# Mutations in an antibody Fv against a Penicillium Apple domain protein

The target is an Apple domain-containing protein from Penicillium brevicompactum.

Target sequence: MPSIYASVFLATALALSGAQASSECYQSVHNSTMGFFSGAAFSFSYEVQTAADCLNWCGSLEKCQAWLYVGTECDLYRTAPLSVAEIPGFTLGACV

Starting Fv, numbered sequentially along each chain: VH: EVQLQQSGAELVKAGASVKLSCPASGLSIKNSIIHWVKQRPEQGLEWIGRILVSYAYTKFDPKFQGKATITADTSSNTAYLQLSSLTSEDTAVYYCARVGENNTLYWGQGTTLTVSS VL: DIQMTQSSSSFSVSLGDRVTITCKATEDIYNKLAWYQQKPGSAPRLLISGASTLQTGVPSRFSGSGSGKDYTLSITSLQTEDVATYYCQQNYSDPLTFGGGTKLEIK

Each effect comes from comparing modelled interfaces, so structures and outcomes alike are computed rather than measured.

## Step 1: VH Leu52Val

VH Leu52, in CDR-H2, packs against target Val70. The predicted interaction between the target and the Leu52Val variant suffers. Valine lies against target Glu73 instead, and is probably too short to keep the hydrophobic contact with Val70. The starting design remains the running best.

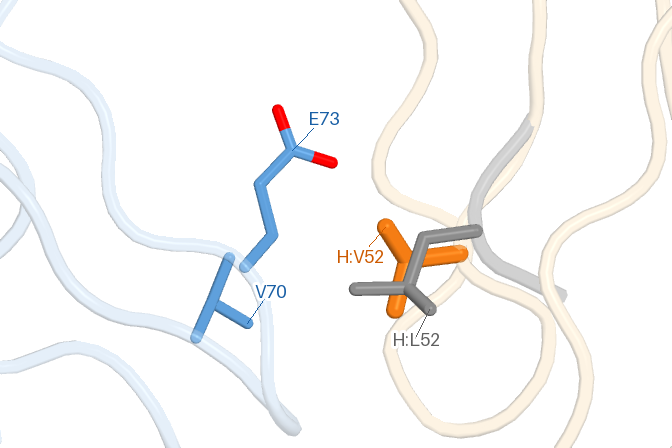
VH Leu52Val with target Val70 and Glu73, the old side chain in gray, the new in orange and target residues in blue. Dashes in these pictures mark polar contacts in a single prediction; the text counts only contacts that most of the models share.

## Step 2: VH Tyr55Ile and Glu101Asp

VH Tyr55 (CDR-H2) covers target Val70, Gly71 and Gly89, while VH Glu101 (CDR-H3) grazes target Glu47. The sequence containing both mutations is predicted to bind more loosely. Ile55 keeps Val70 and reaches target Phe90 but leaves the glycines, which may suit a flat ring better. Asp101 puts its negative charge near Glu47, so either mutation could be responsible.

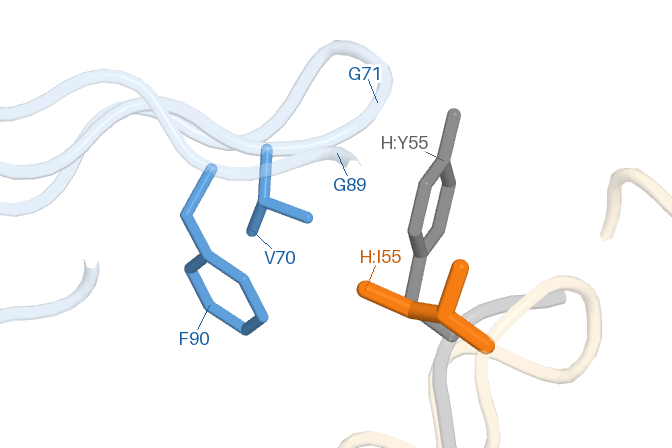
VH Tyr55Ile with target Val70, Gly71, Gly89 and Phe90.

## Step 3: VH His35Thr and Tyr57His

VH His35 (CDR-H1) hydrogen-bonds to target Tyr46. VH Tyr57 (CDR-H2) rests on target Met34, Val70, Glu73 and Phe90 and hydrogen-bonds to Asp75. This variant shows a loss in predicted affinity. Thr35 makes no stable contact, and the smaller, more polar His57 retains only Phe90. VH Arg50 and Leu52 also lose packing, so the cost may be spread across several sites.

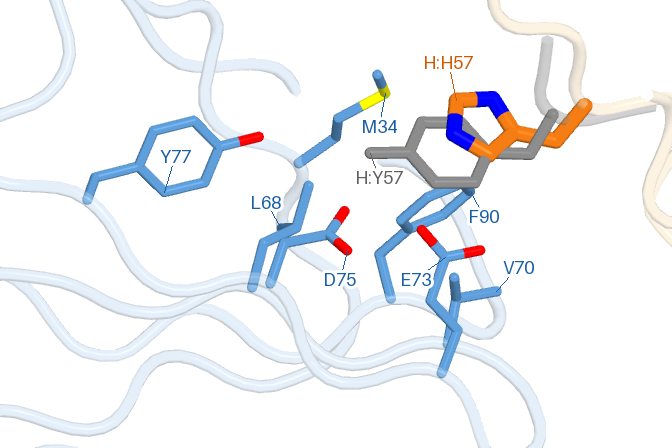
VH Tyr57His with target Met34, Val70, Glu73, Asp75 and Phe90.

## Step 4: VH Val99Phe and VL Asn91Met

VH Val99 (CDR-H3) packs against target Tyr46, and VL Asn91 (CDR-L3) brushes target Phe44. Modelled binding deteriorates versus the running best. Both new residues keep those contacts, but VH Asn102 loses its backbone hydrogen bond to target Glu47 and VH Asn103 leaves Tyr46. The added bulk may displace CDR-H3.

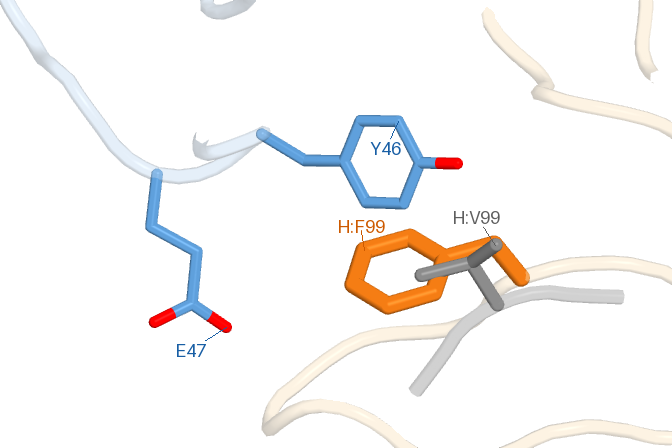
VH Val99Phe with target Tyr46 and Glu47.

## Step 5: VH Tyr57Trp and Lys59Leu

VH Tyr57 hydrogen-bonds to target Asp75, and nearby VH Lys59 forms a salt bridge with the same residue. Predicted binding after the two mutations is reduced. Trp57 packs on target Met34, Leu68, Val70 and Phe90, but Leu59 finds no lasting contact, and VH Arg50 leaves target Phe44 and Tyr46. Stripping Asp75 of both polar partners is a plausible cause.

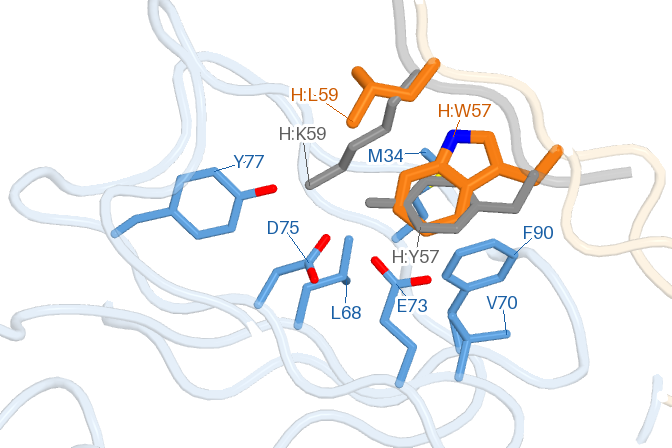
VH Tyr57Trp and Lys59Leu with target Met34, Leu68, Val70, Asp75 and Phe90.

## Step 6: VL Leu96Val

VL Leu96, in CDR-L3, sits against target Phe44. Per the model, Leu96Val probably enhances recognition of the target, and it is carried forward. Valine still packs on Phe44, and VL Asp94 gains a backbone-to-backbone hydrogen bond with target Ala41, despite nearing the like charge of target Asp75. The shorter side chain may let the loop settle closer.

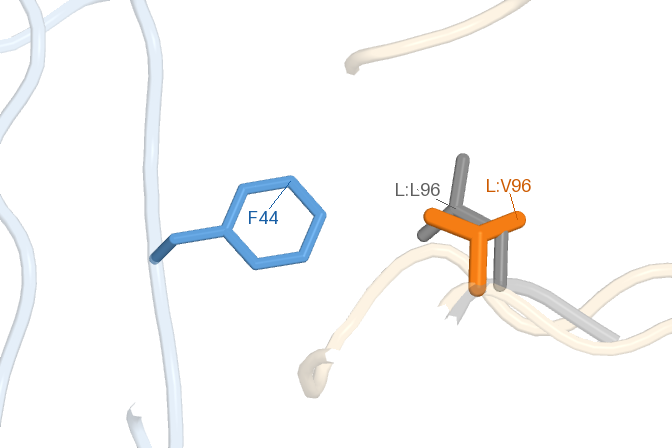
VL Leu96Val with target Phe44.

## Step 7: VH Tyr57Ile and VL Asn91Trp

In the running best, VH Tyr57 also reaches target Leu68, while VL Asn91 only skims target Phe44. The predicted interaction suffers greatly. The variant has no reliable placement on the target, so its contacts cannot explain the result. Losing the ring at 57 or crowding position 91 could each contribute.

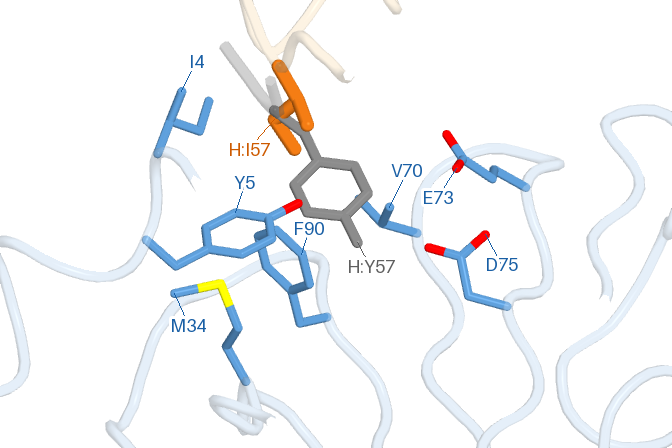
VH Tyr57Ile with target Met34, Val70, Glu73, Asp75 and Phe90.

## Step 8: VH Arg50Thr and VL Ser93Asn

VH Arg50 (CDR-H2) packs on target Phe44 and Tyr46, hydrogen-bonds to Tyr46 and forms a salt bridge with Glu73. VL Ser93 (CDR-L3) hydrogen-bonds to the backbone of target Phe42. The sequence containing both mutations is expected to bind far more loosely. Its position on the target is uncertain. Short, neutral threonine cannot replace the salt bridge, although Asn93 may share the blame.

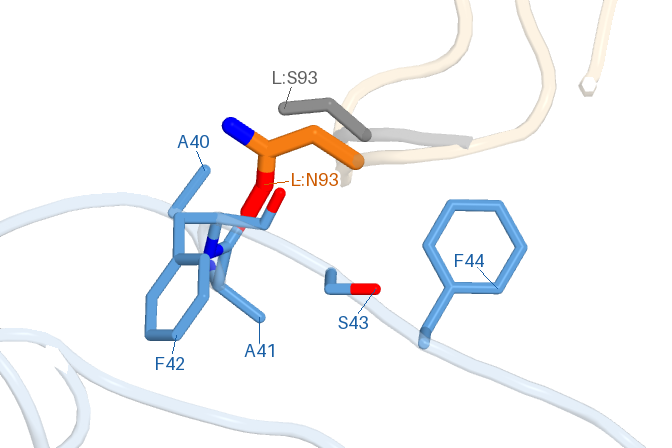
VL Ser93Asn with target Ala41, Phe42, Ser43 and Phe44.

## Step 9: VL Lys32Arg and Ser93Ala

VL Lys32 (CDR-L1) has no stable target contact, and VL Ser93 bonds to the target Phe42 backbone. This variant shows a gain in predicted affinity, and both mutations join the running best. Arg32 hydrogen-bonds to the backbone of target Phe44, while Ala93 trades its hydrogen bond for packing on Phe42. Arginine's reach and alanine's compact methyl both plausibly suit this strand, but their effects cannot be separated.

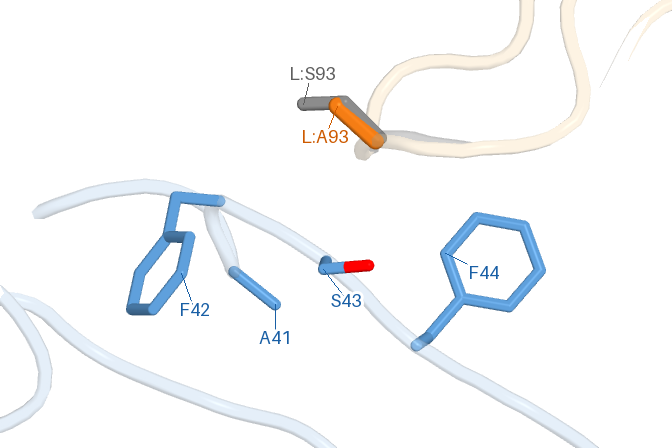
VL Ser93Ala with target Ala41, Phe42, Ser43 and Phe44.

## Step 10: VH Tyr55Arg and Val99Asp

VH Tyr55 lies over target Val70, Gly71 and Gly89, and VH Val99 against target Tyr46. Modelled binding deteriorates sharply versus the running best. No dependable arrangement of the complex emerges. Both mutations put a charge where an uncharged side chain packs, which may be costly to bury.

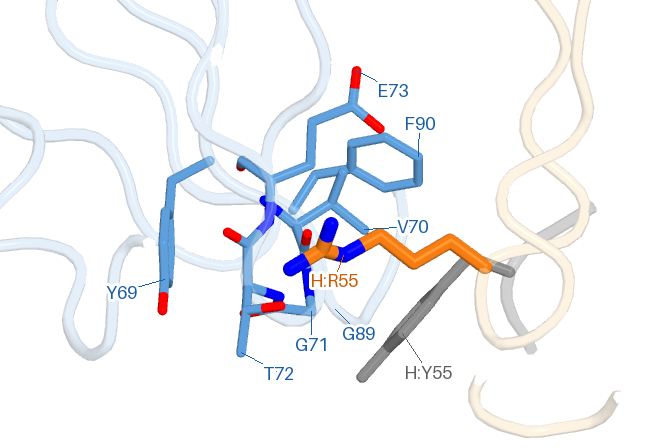
VH Tyr55Arg laid onto the earlier design's pose, with target Val70, Gly71 and Gly89.

## Step 11: VH Tyr57Phe and Gly100Tyr

VH Tyr57 offers its ring to the target patch around Phe90 and its hydroxyl to Asp75. VH Gly100 (CDR-H3) hardly meets target Glu47. Predicted binding is about unchanged, and the running best stays. Phe57 keeps all the packing without the hydrogen bond, and Tyr100 makes no settled contact. This suggests that the ring matters more than the hydroxyl.

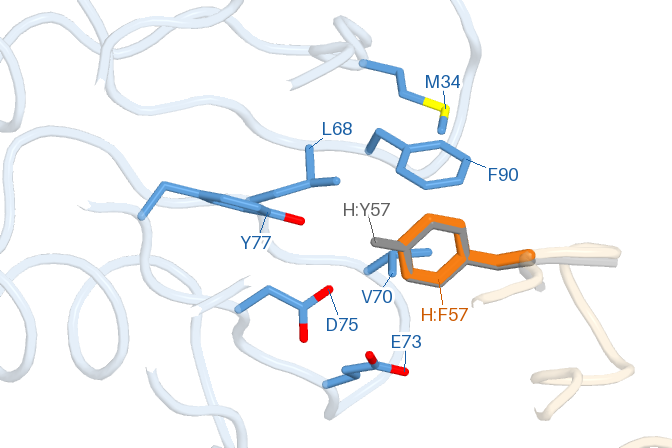
VH Tyr57Phe with target Met34, Leu68, Val70, Glu73, Asp75 and Phe90.

## Step 12: VH Gly100Lys

VH Gly100 sits at the fringe of target Glu47. Per the model, Gly100Lys probably leaves recognition about as it is, and it is not kept. Lysine remains just as marginal and forms no salt bridge, so the opposite charge apparently goes unused.

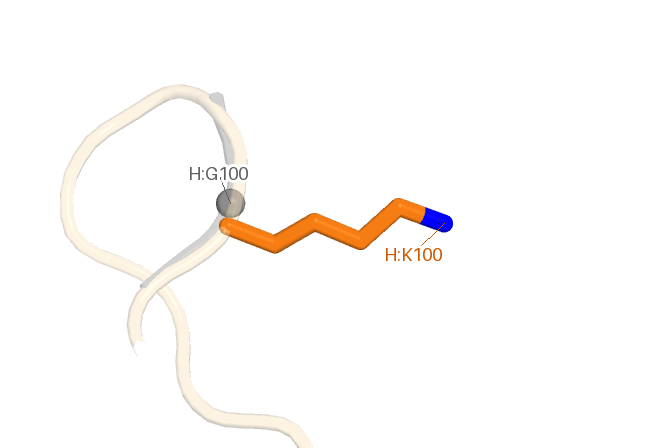
VH Gly100Lys, with no target residue close enough to draw.

## Step 13: VH Glu101Gly and VL Asp94Glu

VH Glu101 grazes target Glu47. VL Asp94 packs on target Phe44, pairs its backbone with Ala41 and lies near Asp75. The predicted interaction benefits, and both mutations are carried forward.

The longer Glu94 keeps these contacts and adds packing on Ala41 and another hydrogen bond to its backbone, though it also approaches acidic target Glu73. Gly101 removes a negative charge from the vicinity of Glu47. Either may help. Meanwhile VH His35 gains packing on target Tyr46, and VH Arg50 keeps only its salt bridge.

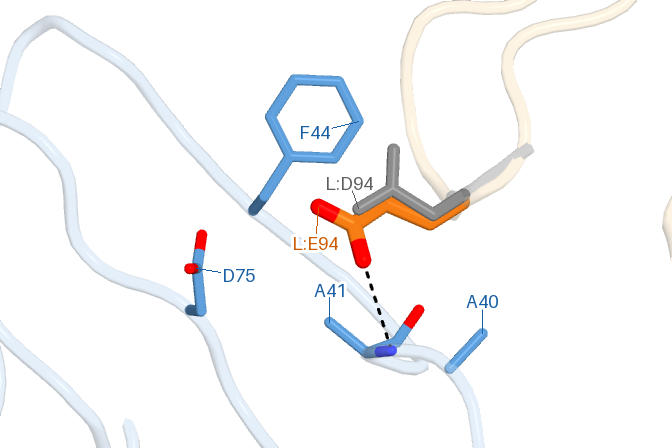
VL Asp94Glu with target Ala40, Ala41, Phe44 and Asp75, the old binder laid onto the new pose.

## Step 14: VH Tyr57Gln and VL Tyr30Phe

VH Tyr57 contacts target Met34, Val70, Glu73, Asp75 and Phe90, whereas VL Tyr30 (CDR-L1) has no regular partner. The sequence containing both mutations is predicted to bind much more loosely. Gln57 holds only Phe90, and Phe30 stays out of contact. Replacing the ring at 57 with a flexible polar side chain is the likelier cause.

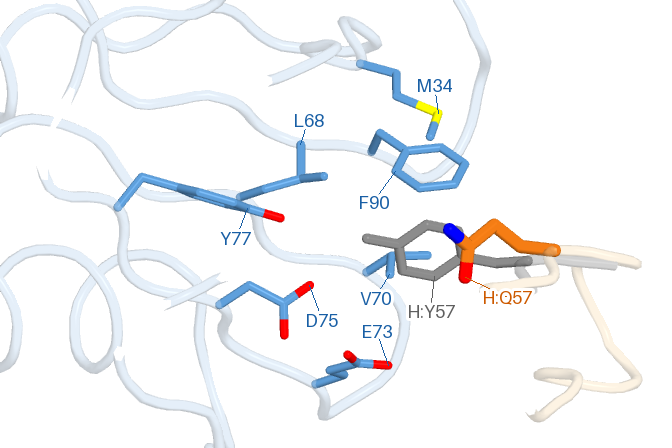
VH Tyr57Gln with target Met34, Val70, Glu73, Asp75 and Phe90.

## Step 15: VH Arg50Lys and Leu52Pro

VH Arg50 forms a salt bridge with target Glu73, and VH Leu52 packs on target Val70. This variant shows a large loss in predicted affinity. Lys50 preserves the bridge and adds packing and a hydrogen bond with target Tyr46. Pro52 loses Val70, as valine does in step 1, and may distort CDR-H2, making it the stronger suspect. VL Glu94 also loses its added contacts with target Ala41.

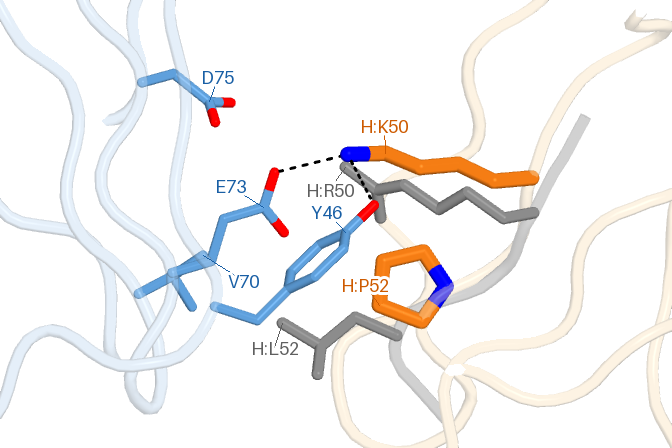
VH Arg50Lys and Leu52Pro with target Tyr46, Val70, Glu73 and Asp75.

## Step 16: VH Ser32Ala and Gly100Lys

VH Ser32 (CDR-H1) has no stable target contact, and VH Gly100 only brushes target Glu47. Modelled binding holds roughly steady versus the running best, and neither mutation is kept. Neither new side chain engages the target further, which fits both positions being peripheral.

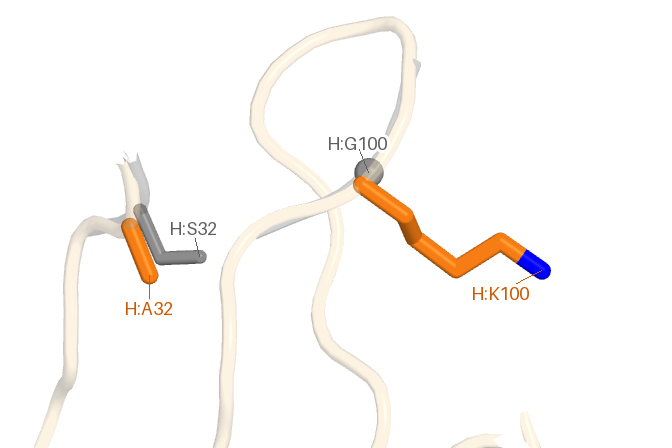
VH Ser32Ala and Gly100Lys, with no target residue close enough to draw.

## The overall best design

The best design comes from step 13 and carries VH Glu101Gly with VL Lys32Arg, Ser93Ala, Asp94Glu and Leu96Val. It is predicted to bind far better than the starting Fv, with a confidently modelled interface.

Final sequence: VH: EVQLQQSGAELVKAGASVKLSCPASGLSIKNSIIHWVKQRPEQGLEWIGRILVSYAYTKFDPKFQGKATITADTSSNTAYLQLSSLTSEDTAVYYCARVGGNNTLYWGQGTTLTVSS VL: DIQMTQSSSSFSVSLGDRVTITCKATEDIYNRLAWYQQKPGSAPRLLISGASTLQTGVPSRFSGSGSGKDYTLSITSLQTEDVATYYCQQNYAEPVTFGGGTKLEIK

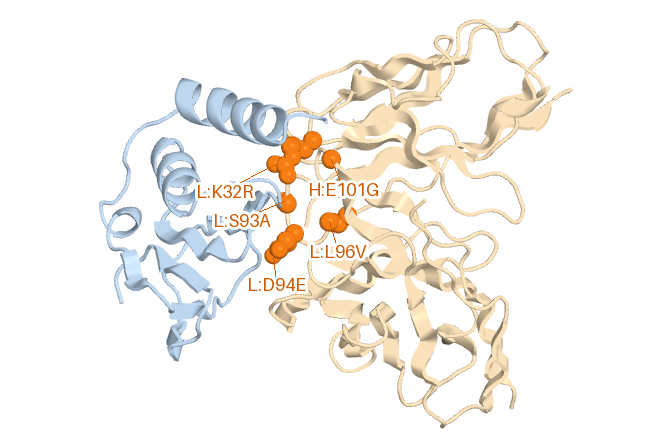
The final complex, with the target in pale blue, the binder in pale orange and side chains that differ from the start as orange spheres.

## What this target wants from a binder

Along target Ala41 to Phe44, the predictions favor close packing and backbone hydrogen bonds: valine at VL 96, with arginine at VL 32, alanine at VL 93 and glutamate at VL 94. VL Tyr92 adds backbone bonds to target Ser43 and Phe44. Only Val96 is shown to help on its own.

On the target patch of Met34, Val70 and Phe90, they favor tyrosine or phenylalanine at VH 57, flanked by leucine at VH 52 and tyrosine at VH 55. Positive side chains at VH 50 and 59 pair with target Glu73 and Asp75. VH Ile33, His35, Val99 and Asn103 surround target Tyr46, while VH 32 and 100 appear tolerant.

The predictions disfavor shortening VH Leu52. From paired mutations, and so less certainly, they also disfavor losing the rings at VH 55 or 57, removing the charges at VH 50 or 59, adding bulk or charge at VH 99, and enlarging VL 91.